Nanobody design against a charged helical face of a tail assembly protein

The site on this tail assembly protein poses a problem of charge and shape. Its helices display many acidic side chains, interrupted by lysines and small patches of leucine and valine. A binder has to cover those patches while finding partners for the charged groups that it takes away from water.

Target sequence: MSVVVIQSNNIIPIDFGQFELQFQISDDNLVKREEHLNAVMDVGDKAKELKDSESLPLVKEVCQKAFDDLFGPEAFEKVYALSGNSAMETASMLLQALNGVIIEYRKRVEASNDSFTKYLK

Starting nanobody: QVKLEESGGGLVQAGGSLRLSCAASGSVSSIKSQGWFRQAPGKEREFVADIYMKSGSTYYADSVKGRFTIYRDNYKNTVYLQMNSLKPEDTAVYYCNARLPGSDEDYWGQGTQVTVSS

Backbone model:
Amino acid sequence: MSVVVIQSNNIIPIDFGQFELQFQISDDNLVKREEHLNAVMDVGDKAKELKDSESLPLVKEVCQKAFDDLFGPEAFEKVYALSGNSAMETASMLLQALNGVIIEYRKRVEASNDSFTKYLK
Amino acid sequence: QVKLEESGGGLVQAGGSLRLSCAASGSVSSIKSQGWFRQAPGKEREFVADIYMKSGSTYYADSVKGRFTIYRDNYKNTVYLQMNSLKPEDTAVYYCNARLPGSDEDYWGQGTQVTVSS
Repeated sequence: MSVVVIQSNNIIPIDFGQFELQFQISDDNLVKREEHLNAVMDVGDKAKELKDSESLPLVKEVCQKAFDDLFGPEAFEKVYALSGNSAMETASMLLQALNGVIIEYRKRVEASNDSFTKYLK
Repeated sequence: QVKLEESGGGLVQAGGSLRLSCAASGSVSSIKSQGWFRQAPGKEREFVADIYMKSGSTYYADSVKGRFTIYRDNYKNTVYLQMNSLKPEDTAVYYCNARLPGSDEDYWGQGTQVTVSS
């Protein structure tokens, strides 16, 4: 008799209302999520010091890099269009997505740890 | 307190290169970001490039992307701006800027002139 190992669901869906993006859970993507979260926070801080004509392109660029890196090409364009072509609204939606992903991931880790501890008793 | 000293400006022909340096002294461990602005005669000061010390994130104005590179030498507390493929419209006084945590603490250098001739 072989021992069967069941793979966990490694996808966290992110609901934007009109469409869904999927976050692939992996060590690489979790690190990338953290790096992009920091970049969005930094550009938001920088934007406060610049004129709109200088800051909005920077915010847009940072958001585009994050969405496309984590969710594939065209992801940014879909979210940007949904936002009404607003770099700042897109950044807000990105922050909500990145924070929501880590909350859900931690819930899944806690559930796995509880099951693991149960078997070791 | 932070004190900034720019260097590396000068006269260069179009298509040429220059590297600006901004050496920071004083409370340098407190610097959140350091970068460059420029001001041409009769124009408002405009953003050029910036680097965040903790994350290493870099930002560039659209007018300089692909031509200018900002980077840091951690040993010298110095930020550099490598300017390639220079154009006459890059002619300006370039100012180093450093920002510290907290509300709006900005430090500025005295500026260095960059002149690009055709």

Structures and binding changes here all come from computational prediction, with nothing measured. Residues are numbered sequentially along each chain, without an antibody numbering scheme. Every substitution is in the binder, and each round is compared with the parent, the best design so far.

In the starting model, binder F37 and F47 cover target L50, while binder Y59 lies against target V43, L58 and V62. Binder K32, E44, D50, K65 and R99 form salt bridges with target D45, K51, K46, E61 and E49, respectively.

1. Y52F with P101R is predicted to weaken binding. In CDR2, Y52 hydrogen bonds to target D45 and the backbone of D42 and K46. Phenylalanine lacks the hydroxyl and keeps only the packing against D42 and K46, while binder Y59 loses its bond to the target V43 backbone. Position 101 in CDR3 makes no lasting contact either way. The lost bonds may matter, but neither substitution is isolated.

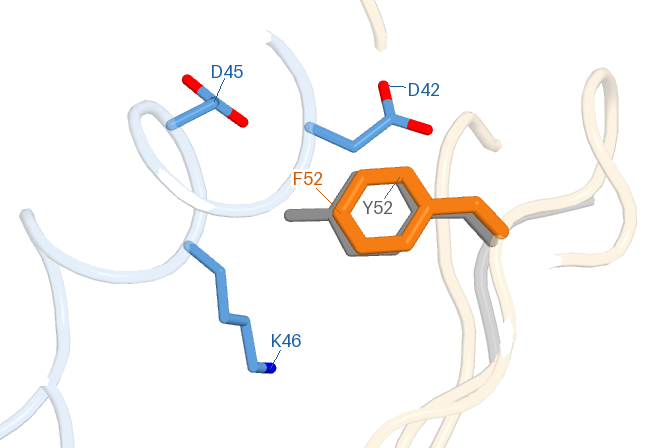
Y52F beside target D42, D45 and K46, with the old side chain gray, the new one orange and target residues blue. Here and below, any dashes link polar atoms that lie close in one sampled model; only those that persist from model to model count as bonds in the text.

2. S55R with Y59N gives a large predicted loss. In the parent, CDR2 residue S55 hydrogen bonds to target D42, and Y59 combines hydrophobic packing with bonds to the target backbone at A39 and V43. Asparagine is probably too short and polar to do both jobs, though the variant has no reliable placement to confirm this.

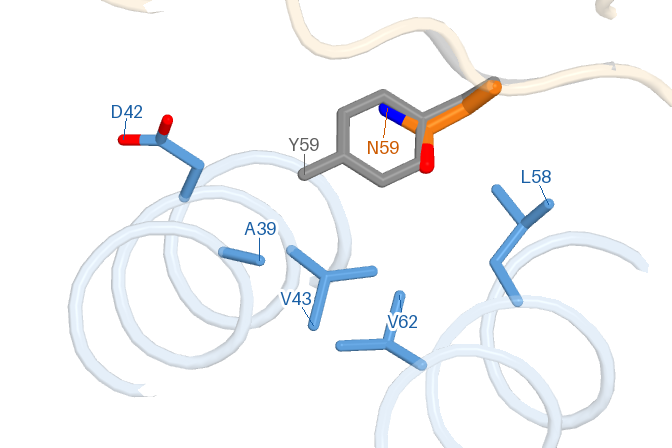
Y59N overlaid on the parent's pose, near target A39, D42, V43, L58 and V62.

3. D50A with S57E, both in CDR2, ranks far lower. Alanine cannot make the salt bridge from D50 to target K46, and glutamate adds negative charge where S57 grazes target A39 and D42. Both are plausible electrostatic costs, but the modelled complex is too uncertain to show new contacts.

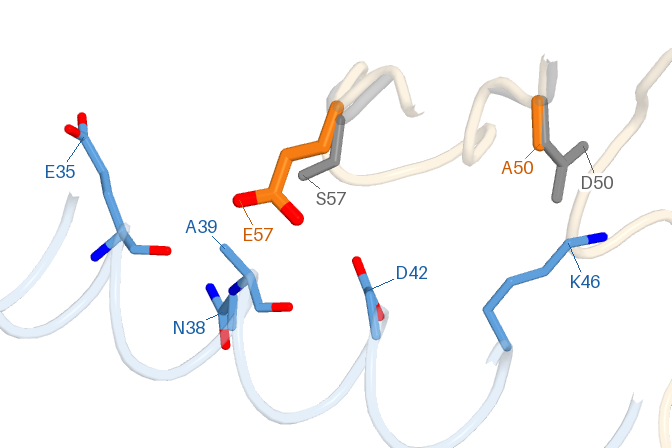
D50A and S57E overlaid on the parent's pose, near target A39, D42 and K46.

4. Y52F, S57N and D106S together are predicted to strengthen binding. F52 again keeps its packing without the hydrogen bonds, and N57 only brushes target A39 and D42, as serine did. Binder Y59 loses both backbone bonds and its contact with target L58. Against these losses, D106S removes a CDR3 carboxylate from beside target E49, so reduced repulsion is a reasonable, unproven explanation. Y52F is evidently tolerable in this company, and all three substitutions carry forward.

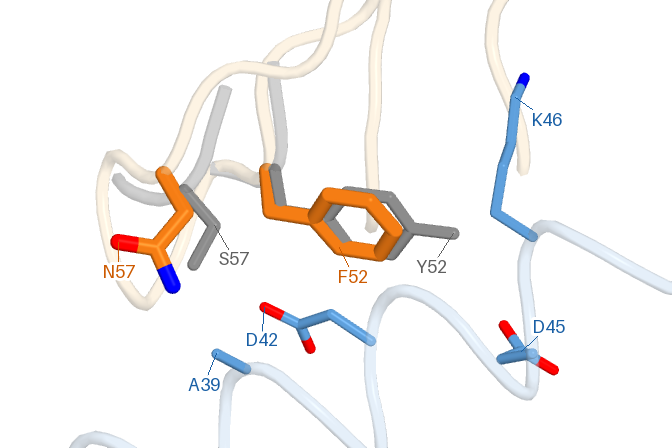
Y52F and S57N with target A39, D42, D45 and K46.

5. F52N with S55G is predicted to destabilize the complex. N52 trades the ring's packing on target D42 and K46 for a hydrogen bond to D42, while glycine gives up the bond S55 made to that same residue. Binder Y59 recovers target L58, but the smaller side chains probably leave too little of the helix covered.

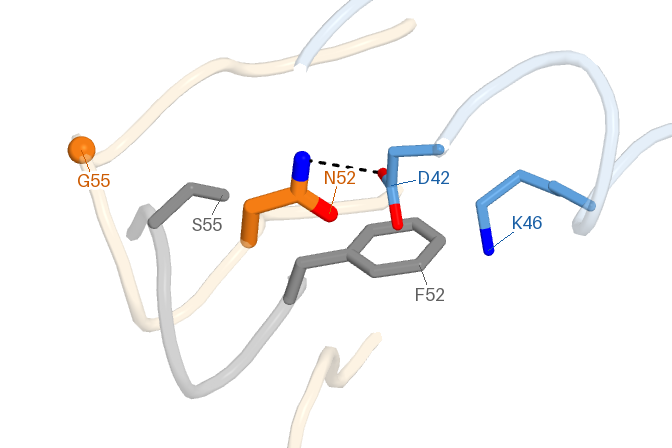
F52N and S55G beside target D42 and K46.

6. The variant with N57S and T58K ranks lower. Position 57 stays in marginal contact with target A39 and D42, and its CDR2 neighbor 58 has no persistent contact as threonine or lysine. Binder Y59 even regains its bond to the target A39 backbone, so the contacts do not explain this result.

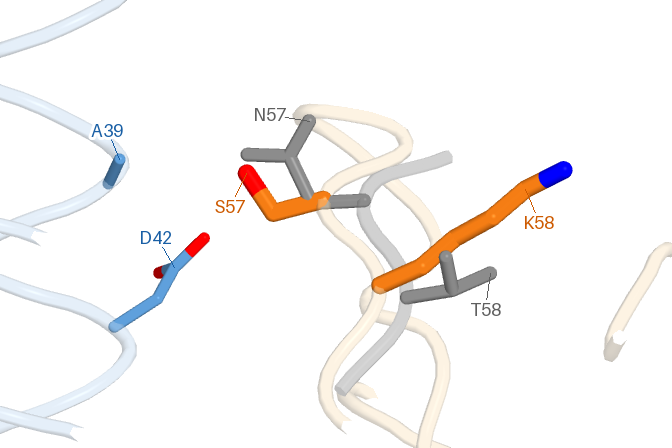
N57S and T58K near target A39 and D42.

7. F52K, Y59V and R99H yield what is expected to be a weaker binder. K52 gains a salt bridge to target D45 but stops packing on K46, which binder F47 also leaves. V59 touches target L58 in place of D42 and V43. In CDR3, H99 keeps packing and a hydrogen bond at target E49, whereas arginine formed salt bridges to both D45 and E49. New contacts from binder N57 and K65 apparently cannot compensate.

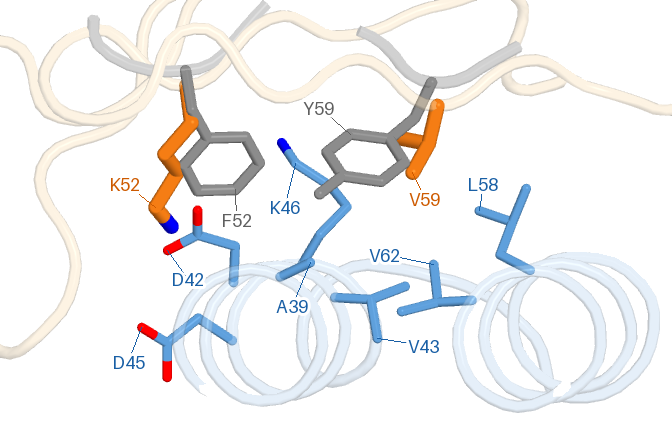
F52K and Y59V among target D42, V43, D45, K46 and L58.

8. F52P, S55E and Y59W are predicted to weaken binding sharply. With no dependable pose, the reasons are inferences from the parent. Proline removes the ring on target D42 and K46 and constrains the backbone, glutamate puts an acid where serine bonded to D42, and tryptophan may fit poorly against target V43.

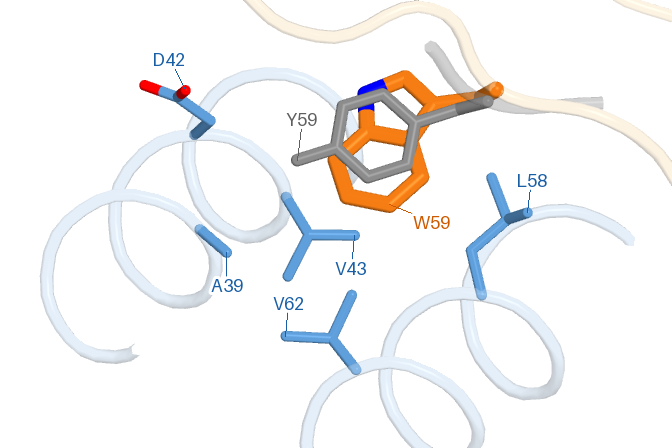
Y59W with target A39, D42, V43, L58 and V62.

9. For F52I with Y59N, the predicted loss is large, and again the binder cannot be placed with confidence. The pair removes two aromatic rings that cover target D42, V43 and K46. Y59N also features in round 2, which casts suspicion on it without isolating it.

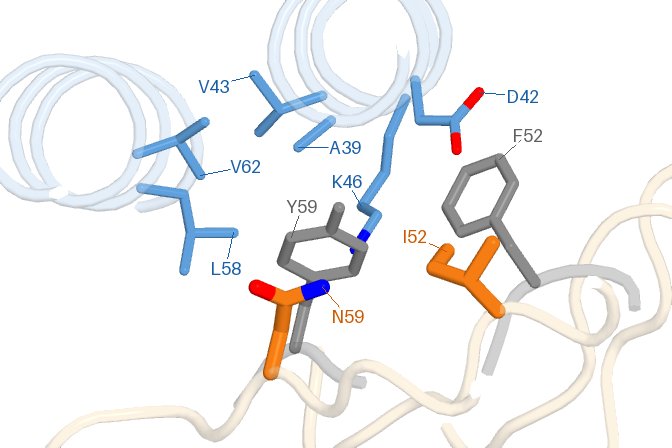
F52I and Y59N near target D42, V43, K46 and L58.

10. S33N with S103T is predicted to stabilize the complex. In CDR1, S33 has no regular contact, while the longer asparagine just reaches target D45, K46 and E49. CDR3 position 103 stays out of contact. Elsewhere, binder N57 now hydrogen bonds to target D42, and Y59 regains the target A39 backbone and L58, suggesting a better seating of CDR2. Both substitutions join the parent.

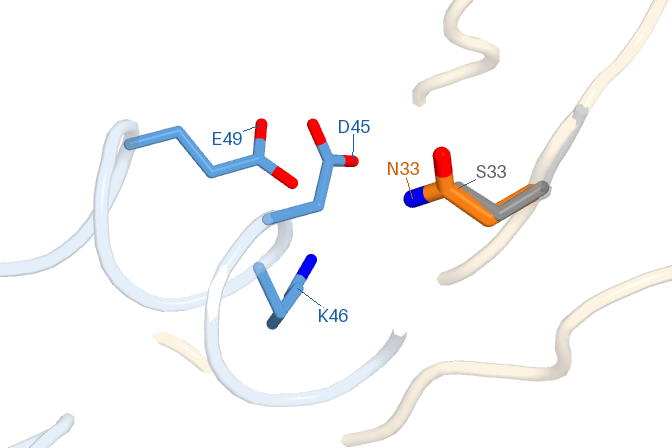
S33N facing target D45, K46 and E49.

11. S55E with N97Y ranks much lower and leaves the binding mode unresolved. As in round 8, an acid replaces the serine bonded to target D42, making repulsion a likely contributor. Tyrosine also adds bulk where CDR3 residue N97 only skims target E49.

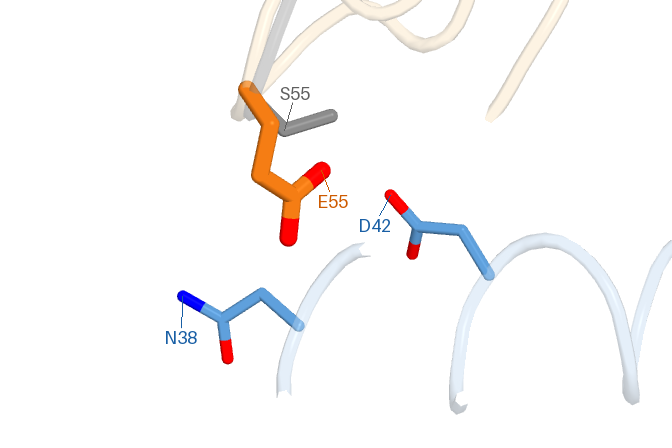
S55E overlaid on the parent's pose, beside target N38 and D42.

12. S55Y with P101L brings a predicted gain. Y55 gives up serine's bond to target D42 and packs against N38, while position 101 still has no stable contact. Binder N33 gains a hydrogen bond to target E49, F52 extends onto D45, and N57 packs on A39. Broader coverage of the helix may outweigh the lost bond, especially as N57 still bonds to D42. This variant becomes the parent.

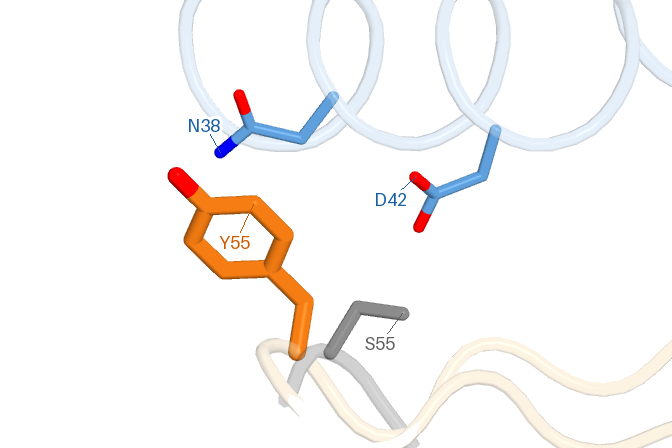
S55Y beside target N38 and D42.

13. Y55L, N57H and N97H are predicted to weaken binding, and the pose shifts. L55 leaves target N38 for V31, K32 and E35. H57 contacts target E35 and H36 instead of A39 and D42, and H97 loses asparagine's faint contact with target E49. Binder K32 loses its salt bridge to target D45, and N33 switches from E49 to D42. The new position along the helix seems to offer poorer pairings.

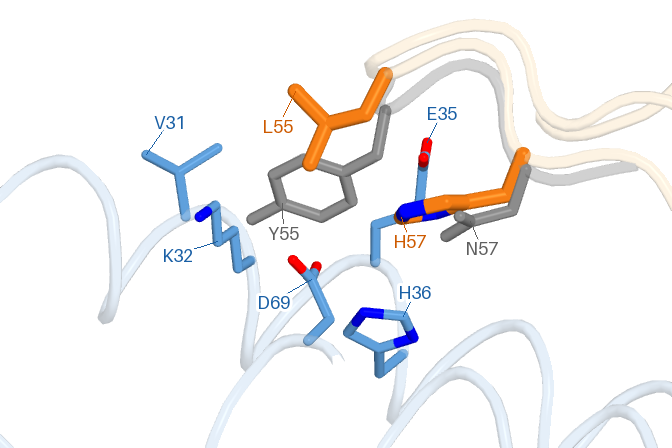
Y55L and N57H near target V31, K32, E35 and H36, with the parent overlaid on the new pose.

14. N33R with D104T is predicted to destabilize the complex severely. On charge alone both look sensible, since N33 bonds to target E49 and CDR3 residue D104 sits near target D45. Arginine may be too large for a spot beside target K46, but no credible pose emerges to settle the cause.

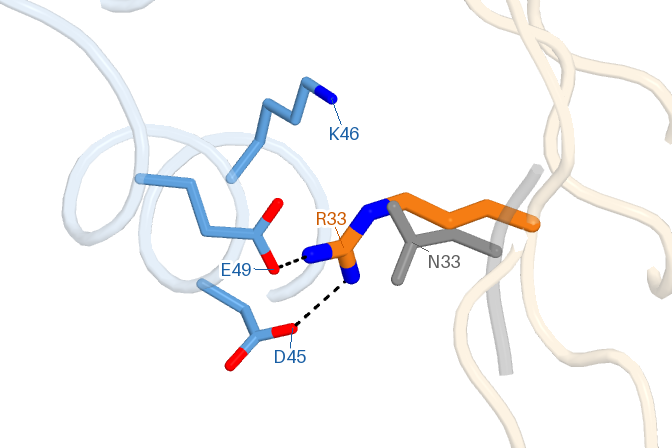
N33R with target D45, K46 and E49.

15. With F52L and Y55R, the design ranks lower. R55 keeps the contact with target N38 and adds a salt bridge to D42. However, L52 touches only target D42, where phenylalanine also covered D45 and K46. Binder F47 loses target L58, N57 loses A39, and D104 approaches the like charge of target E49. The extra ion pair apparently does not repay these costs.

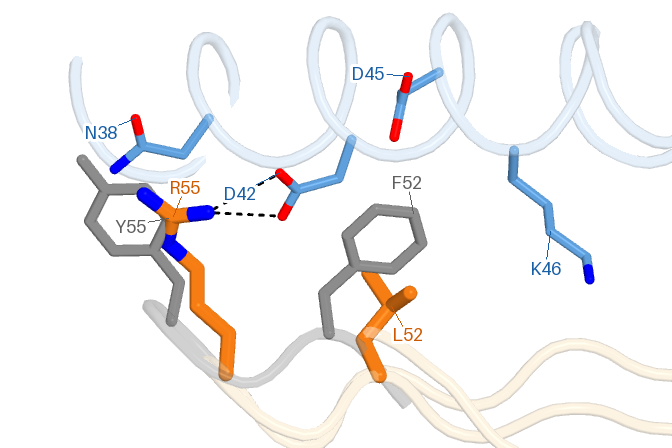
F52L and Y55R with target N38, D42, D45 and K46.

16. F52Y with R99Y produces a large predicted loss and a different pose. Y52 moves from target D42, D45 and K46 to E34, L37 and N38. Y99 lands on target I102, Y105 and R106, abandoning arginine's salt bridges to D45 and E49. Since Y52 suits the original pose in the starting design, losing R99 is the likelier cause.

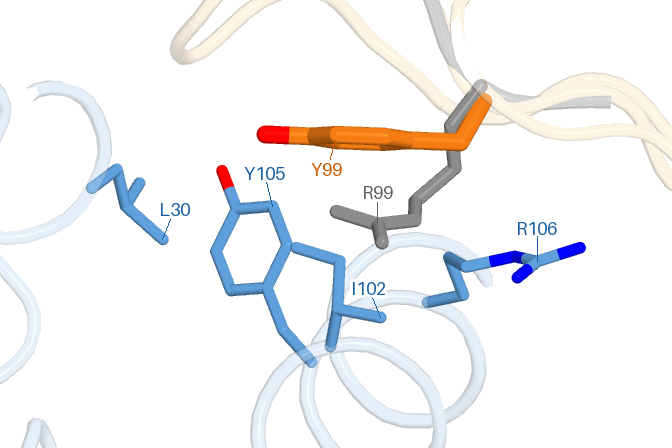
R99Y near target L30, I102, Y105 and R106, with the parent overlaid on the new pose.

The best design overall comes from round 12 and carries S33N, Y52F, S55Y, S57N, P101L, S103T and D106S. It ranks far higher than the start, with a confidently predicted interface.

Final nanobody: QVKLEESGGGLVQAGGSLRLSCAASGSVSSIKNQGWFRQAPGKEREFVADIFMKYGNTYYADSVKGRFTIYRDNYKNTVYLQMNSLKPEDTAVYYCNARLLGTDESYWGQGTQVTVSS

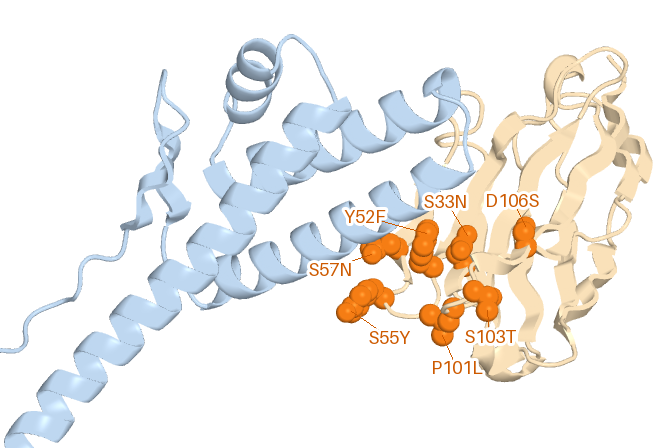
The final complex, with the target pale blue, the binder pale orange and side chains that differ from the start as orange spheres.

For this target, the predictions favor aromatic coverage of the helices, supported by well-placed charges. Binder F52 covers target D42, D45 and K46, Y55 reaches N38, and Y59 combines packing on V43, L58 and V62 with backbone hydrogen bonds. Framework F37 and F47, never varied, cover target L50. The preferred charges are arginine at binder 99 for target D45 and E49, and aspartate at binder 50 for target K46, alongside the unchanged salt bridges from binder K32, E44 and K65. Neutral asparagines at binder 33 and 57 supply hydrogen bonds to target E49 and D42.

The predictions disfavor acids at binder 55 and 57, nonaromatic residues at 52, and replacing D50, Y59 or R99, and they lean toward a neutral residue at 106. Because substitutions always come in combination, each of these preferences is an inference. Adding positive charge is no general remedy for this acidic surface: every variant that introduces a lysine or arginine ranks below its parent.